Substitutions in a nanobody against a Rieske protein

The target is a Rieske (2Fe-2S) protein from Actinomycetota, or possibly one domain of it.

Target sequence: MTWHDAGAVSQLESEGRVVTRVAGREIGVVRGPDGELHGIRNRCPHHGGPLCFGTVRERLVGNPGRYEPSGRLVLHCPWHGWEFDLASGVCVDEPTMRAAVYAVRIEDGRVFVDA

Starting nanobody, numbered sequentially along the chain: QVQLQESGGGLVQPGGSLRLSCAASGDTSSIYIMGWYRQAPGHQRELVAVKTLFDFTNYTESVKGRFTISRDNARKMVYLQMNSLKPEDTAVYYCNAKDLRRYRAGNRAEKYWGQGTQVTVSS

Structure prediction before any mutation:
Amino acid sequence: MTWHDAGAVSQLESEGRVVTRVAGREIGVVRGPDGELHGIRNRCPHHGGPLCFGTVRERLVGNPGRYEPSGRLVLHCPWHGWEFDLASGVCVDEPTMRAAVYAVRIEDGRVFVDA
Amino acid sequence: QVQLQESGGGLVQPGGSLRLSCAASGDTSSIYIMGWYRQAPGHQRELVAVKTLFDFTNYTESVKGRFTISRDNARKMVYLQMNSLKPEDTAVYYCNAKDLRRYRAGNRAEKYWGQGTQVTVSS
Repeated sequence: MTWHDAGAVSQLESEGRVVTRVAGREIGVVRGPDGELHGIRNRCPHHGGPLCFGTVRERLVGNPGRYEPSGRLVLHCPWHGWEFDLASGVCVDEPTMRAAVYAVRIEDGRVFVDA
Repeated sequence: QVQLQESGGGLVQPGGSLRLSCAASGDTSSIYIMGWYRQAPGHQRELVAVKTLFDFTNYTESVKGRFTISRDNARKMVYLQMNSLKPEDTAVYYCNAKDLRRYRAGNRAEKYWGQGTQVTVSS
């Protein structure tokens, strides 16, 4: 079993994220606007920034004046603003950069990551 | 498996109200997130409201203050109270449930959808 306790669901729901050290790595669990949970390493592959403290938002599609929601959630690294697909960890504008992603589950009021 | 069935849609005048209901059946004990999405012709399906088993609730900006999501866990129901309806709210509304105790490859929770209920706001 590779599941590790990453913190309380109550903290995650109130703060939108929990970050903890798991198996020698700093891993965050980040909540999207739809309530879905995403496990992602707290290390931006660009220069090591604290990725999990970045902003979650939905990318828009279309043209100026006619933008629409895309359904695609991204996490913006707070250091240099690179965008990472929240589900895959792939950098939007540089697909060779990828943040590690992890499976997440909830049990008995606790959040677990598979690391 | 979880099955979801919406009801309560219909035709209403601008400024009116509707209450959508969604009944969940099957193996519902593992459902963490329930919510409502909507899709208008020519548009992508969008989140309207979501409520977790605990305290997280969220709404898309255009419905804040007008719509209220609620859950009755004993009856396995989720509701969407829609007040001050506008023509822009016209869409098919879908109930959604997500199971976050089981994960699939690619970090995806199991998701379940209803068949949808039409809401039409027109004079």

All structures and binding outcomes here are computed predictions, not measurements.

In the p.Lys111His mutant, predicted binding is about as strong as in the starting design, which remains the running best. Lys111, in the binder's CDR3, forms a salt bridge with target Glu36, whereas the shorter, mostly uncharged histidine only grazes it. Binder Phe56 also picks up target Pro33. The bridge seems dispensable here.

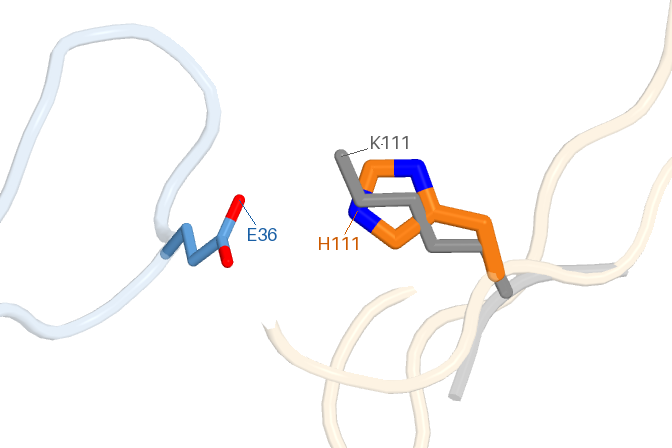
The p.Lys111His site beside target Glu36, with the old side chain gray, the new one orange and the target blue. The close-ups each come from a single predicted structure, whose polar contacts are dashed; the text goes by what most predictions agree on, which may be fewer bonds.

Carrying p.Phe56Met + p.Ala109Thr, the modelled complex appears far less stable than the running best. Phe56 in CDR2 lies against target Glu13, Arg31 and Gly35, and its backbone hydrogen-bonds to Glu13; Ala109 in CDR3 just reaches target Glu36. The mutant cannot be placed reliably. Flexible methionine may be a poor replacement for a flat ring, although the threonine could also contribute.

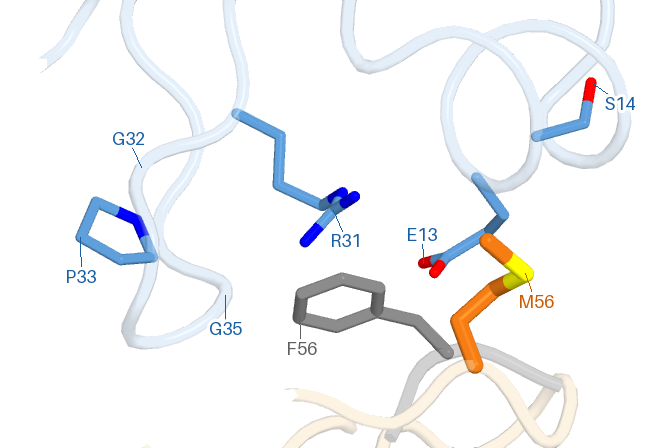
The p.Phe56Met site among target Glu13, Arg31 and Gly35.

The binder bearing p.Asn58Trp + p.Tyr103Leu is predicted to stick far worse than the running best. Asn58 in CDR2 hydrogen-bonds to the backbone of Pro33 in a target loop, and Tyr103 in CDR3 rests on target Val104. No dependable binding mode emerges. Swapping a small polar group for a bulky ring, or an aromatic ring for leucine, could each be responsible.

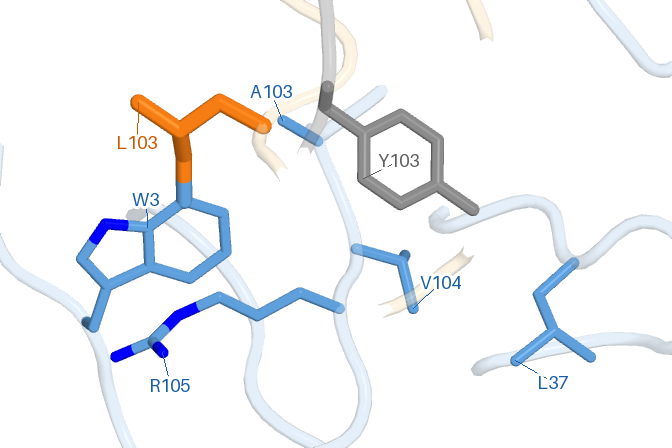
The p.Tyr103Leu site with target Trp3, Val104 and Arg105.

Following p.Tyr32Phe + p.Phe56Asn, computed binding is sharply reduced. Tyr32 in CDR1 touches target Ile106 and hydrogen-bonds to target Glu13. Phenylalanine lacks its hydroxyl, while asparagine removes the ring at binder position 56. Two partners of Glu13 change together, which may explain why the mutant finds no convincing position.

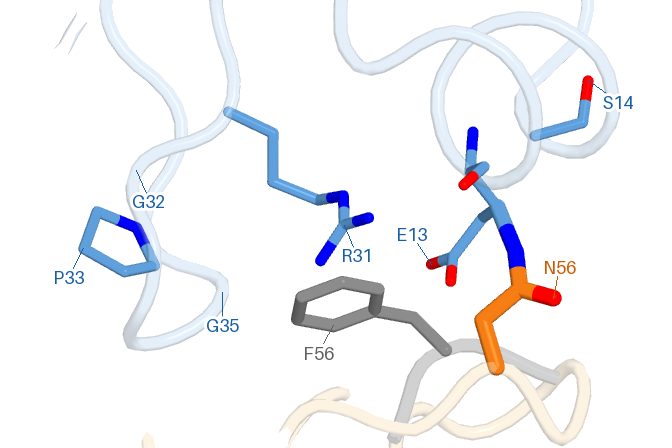
The p.Phe56Asn site with target Glu13, Arg31 and Gly35.

In a word, the prediction for p.Phe54Leu + p.Tyr103Phe is neutral, and the pair is not kept. Leucine at CDR2 position 54 covers Val9 and Glu13 on the target helix as phenylalanine does, suggesting that a ring is optional there. Binder residue 103 shifts from target Val104 to Trp3 and Arg105. Target Glu13 loses a hydrogen bond from the binder's Asp55 backbone and its packing against Phe56.

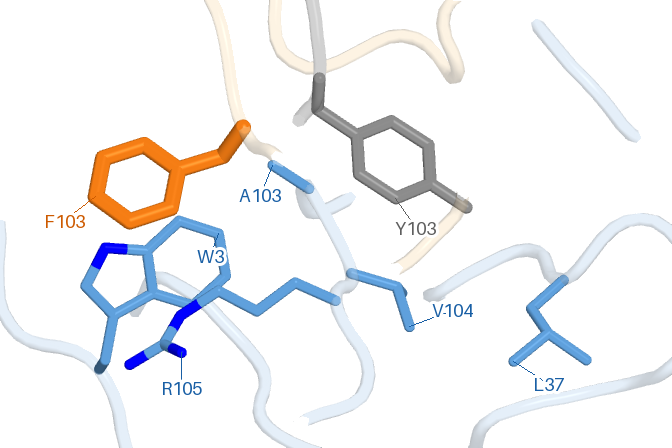
The p.Tyr103Phe site with target Trp3, Val104 and Arg105.

In the p.Ile33Leu + p.Asp55Ser mutant, the predicted association is about as strong as in the running best, which stands. Leucine at CDR1 position 33 keeps target Gly35 and adds Glu36. Serine at CDR2 position 55 preserves the hydrogen bond to target Glu13, plausibly because the backbone makes it. Binder Tyr32 gains target Leu37, while binder Phe56 stops leaning on Glu13.

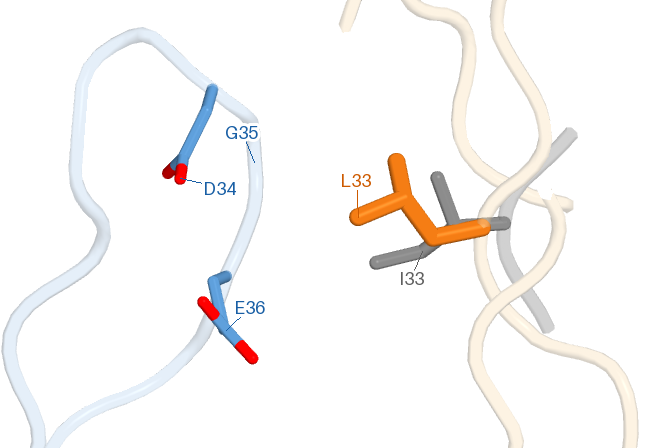
The p.Ile33Leu site beside target Asp34, Gly35 and Glu36.

With p.Thr52Gln, the modelled complex looks far less stable than the running best. Thr52 in CDR2 hydrogen-bonds to target Glu13, and this substitution alone leaves the binder without a reliable placement. Glutamine can also donate hydrogen bonds, so the likely problem is a side chain too long for the space beside the glutamate.

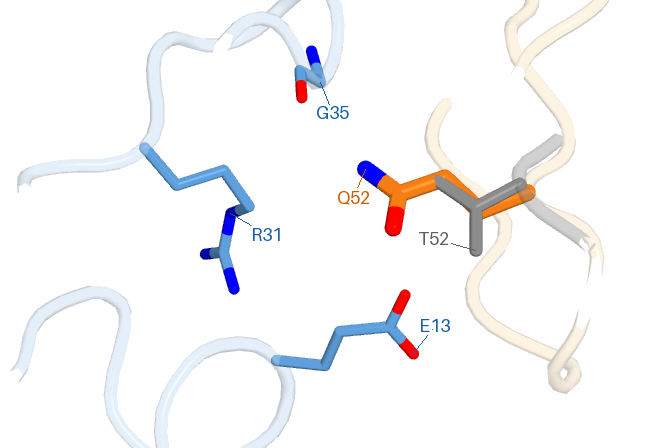
The p.Thr52Gln mutant laid onto the earlier pose, near target Glu13, Arg31 and Gly35.

The binder with p.Phe56Glu + p.Arg101Ser is expected to hold the target far worse than the running best. Arg101 in CDR3 only brushes target Ile106, whereas binder Phe56 has extensive contacts. Glutamate would remove that ring and bring negative charge near target Glu13. This is a plausible cause, but the substitutions are paired and the mutant's placement is uncertain.

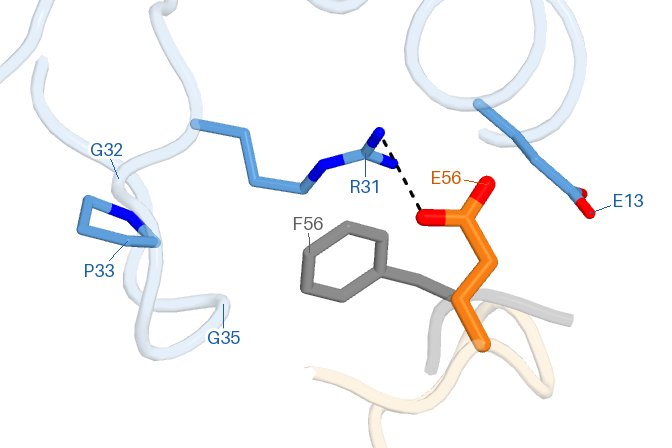
The p.Phe56Glu site with target Glu13, Arg31 and Gly35.

After p.Phe54Trp + p.Leu100Phe, predicted binding is greatly reduced. Binder Phe54 sits against target Val9 and Glu13, and Leu100 in CDR3 against target Leu37. Both replacements are larger, so crowding at either site is possible, though there is no trustworthy mutant complex to confirm it.

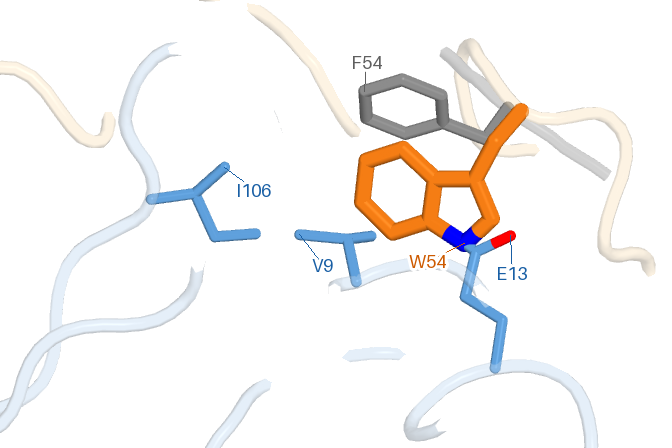
The p.Phe54Trp substitution laid onto the earlier pose, near target Val9, Glu13 and Ile106.

The one-word prediction for p.Phe56Trp + p.Tyr103Phe is better, and this mutant becomes the running best. Binder Trp56 keeps the backbone hydrogen bond to target Glu13 and spreads over Arg31, Pro33 and Gly35. Binder Phe103 retains target Val104 and adds Trp3, Ala103 and Arg105. Broader aromatic packing seems to outweigh the lost backbone bond from binder Asp55 to Glu13. The earlier neutral pair containing Phe103 points toward the tryptophan, without isolating it.

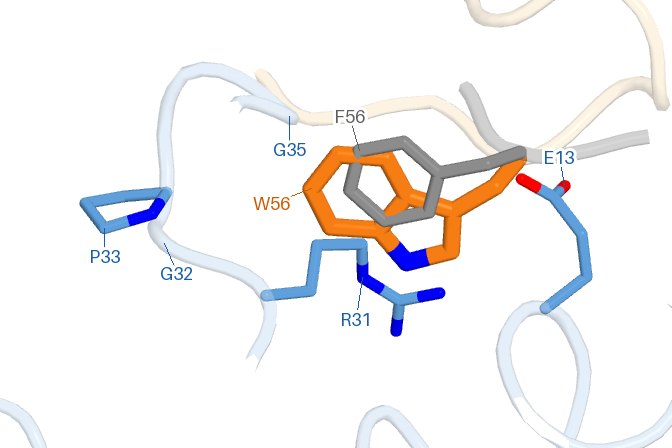
The p.Phe56Trp site with target Glu13, Arg31, Pro33 and Gly35.

In the p.Val50Ile + p.Phe103Ile mutant, computed binding is far weaker than in the running best. Isoleucine at CDR2 position 50 meets target Asp34 as valine does, but binder Ile103 gives up the ring's whole patch and merely skims target Ala103. Binder Leu47, Trp56 and Asn107 also lose target Asp34, Gly35 and Ala103, respectively. The missing ring is the likelier cause.

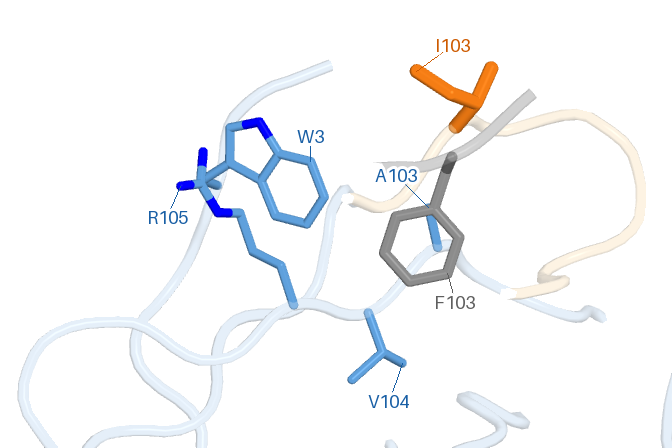
The p.Phe103Ile site with target Trp3, Ala103, Val104 and Arg105.

Carrying p.Ile33Met + p.Thr52Leu, the complex is predicted to be far less stable than the running best. Binder Ile33 contacts target Gly35, and binder Thr52 both touches and hydrogen-bonds to target Glu13. The mutant has no well-defined placement. Leucine's side chain cannot make that bond and, like glutamine, is larger than threonine, although methionine may share the blame.

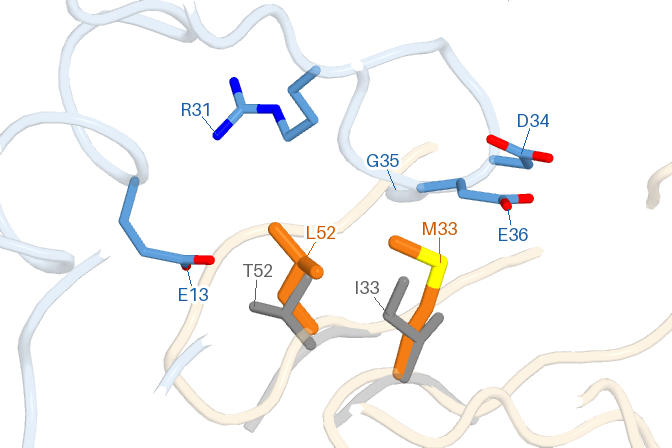
The p.Ile33Met + p.Thr52Leu mutant laid onto the earlier pose, near target Glu13, Gly35 and Glu36.

The binder bearing p.Leu100Gly + p.Ala105Pro is predicted to stick better than the running best and replaces it. Binder Gly100 gives up leucine's packing against target Leu37 and Ile106 but keeps the backbone hydrogen bond with Ile106. In CDR3, Pro105 lies along target Val101, Tyr102 and Ala103, where alanine has no lasting contact. Binder Phe103 leaves target Trp3 and Arg105 for Glu36 and Leu37 and pairs its backbone with that of Val104, while binder Asn107 loses target Ala103. Glycine's freedom and proline's rigidity may together seat the loop closer to the target strand.

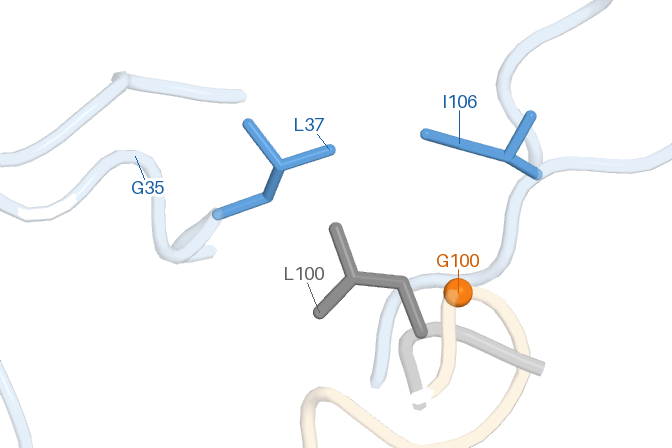
The p.Leu100Gly site with target Gly35, Leu37 and Ile106.

Following p.Arg104Asn, modelled binding is enhanced, and the substitution is carried forward. Both arginine and asparagine at this CDR3 position make only glancing contact with target Ala103, so the local contacts do not explain the gain. Binder Arg102 acquires a salt bridge with target Asp114, suggesting an indirect effect on the loop.

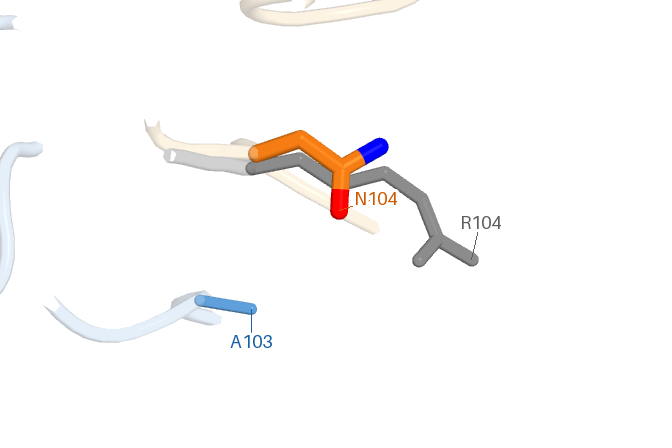
The p.Arg104Asn site beside target Ala103.

In the p.Val50Gly mutant, predicted binding is weaker than in the running best. Binder Val50 rests against Asp34 in the target loop, and glycine makes no consistent contact. Binder Trp56 reaches Asp34 and binder Asp55 regains its backbone bond to target Glu13, but these apparently do not make up for the missing side chain.

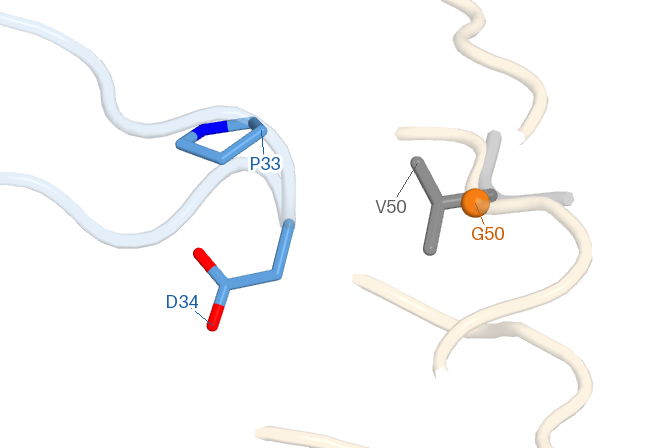
The p.Val50Gly site beside target Pro33 and Asp34.

With p.Phe54Tyr + p.Arg108Gly, the modelled complex appears more stable, making it the new running best. Binder Tyr54 keeps target Val9 and Glu13 and also reaches Gly109, hydrogen-bonding to its backbone, presumably through the added hydroxyl. In CDR3, Gly108 gives up arginine's salt bridges with target Asp34 and Glu36 and scarcely meets the latter. Those bridges seem expendable, but either substitution could supply the gain.

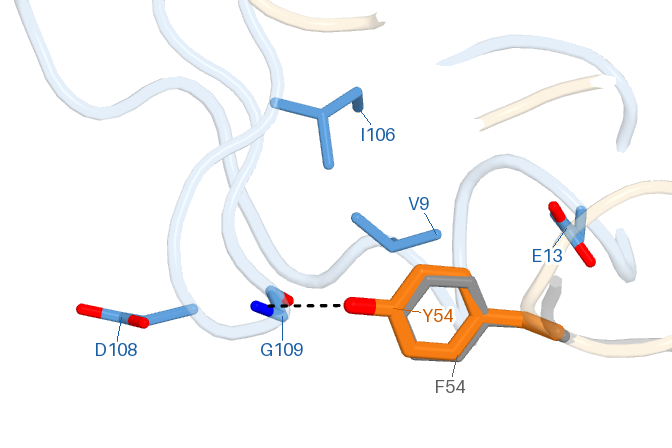
The p.Phe54Tyr site with target Val9, Glu13 and Gly109.

The binder bearing p.Thr57Ala + p.Arg102Val is expected to stick about as well as the running best, and the pair is not kept. Neither residue at CDR2 position 57 steadily engages the target. Valine at CDR3 position 102 loses arginine's bridge to target Asp114 and its packing against Trp3 and Ala103, only brushing Ala103 and Val104. Binder Tyr54 loses target Gly109 and binder Ile33 loses target Glu36, while binder Asp55 regains its backbone bond to target Glu13. This cautions against crediting the earlier gains to the Asp114 bridge or the Gly109 bond alone.

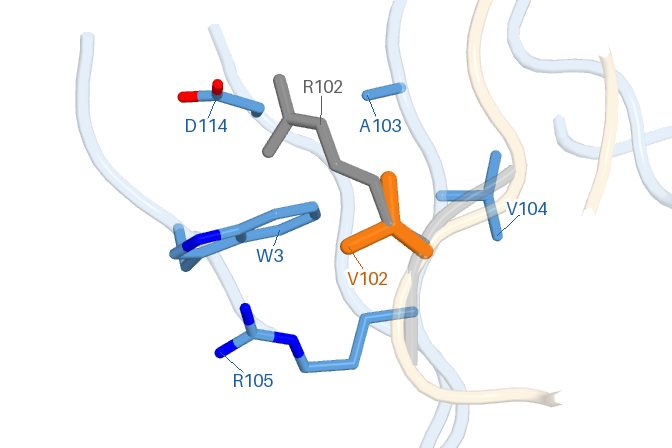
The p.Arg102Val site with target Trp3, Ala103, Val104 and Asp114.

The overall best design carries p.Phe54Tyr + p.Phe56Trp + p.Leu100Gly + p.Tyr103Phe + p.Arg104Asn + p.Ala105Pro + p.Arg108Gly. It is predicted to bind far better than the start, with a confidently modelled interface.

Final sequence: QVQLQESGGGLVQPGGSLRLSCAASGDTSSIYIMGWYRQAPGHQRELVAVKTLYDWTNYTESVKGRFTISRDNARKMVYLQMNSLKPEDTAVYYCNAKDGRRFNPGNGAEKYWGQGTQVTVSS

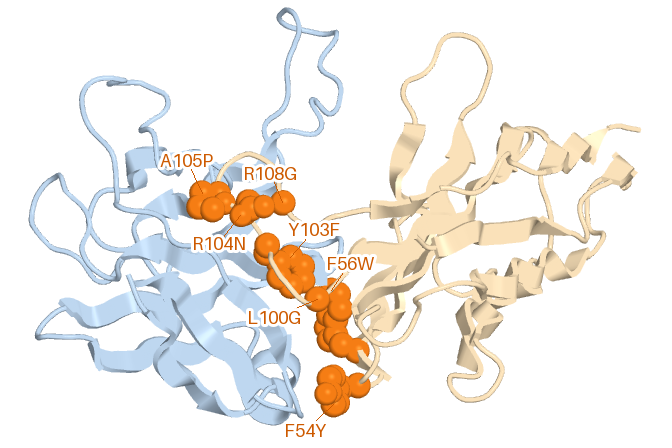
The whole final complex, with the target pale blue, the binder pale orange and side chains that differ from the start as orange spheres.

The predictions favor a binder that surrounds target Glu13 with hydrogen bonds from Tyr32, Thr52 and the backbone of residue 56. They favor a broad aromatic at binder position 56, tryptophan in the best design, with Val50 and Asn58 holding the target loop at Pro33 and Asp34. Binder position 54 accepts leucine, phenylalanine or tyrosine against the target helix. In CDR3, they favor Gly100 together with Pro105, an aromatic at 103 and Asn104, in a loop that pairs its backbone with target Val104 and Ile106.

Shape and backbone pairing appear to matter more than any one salt bridge. The predictions argue against a longer side chain at binder position 52 and against stripping the one at 50. With less certainty, because these substitutions come in pairs, they also disfavor losing the ring at 56 or 103 and combining tryptophan at 54 with phenylalanine at 100.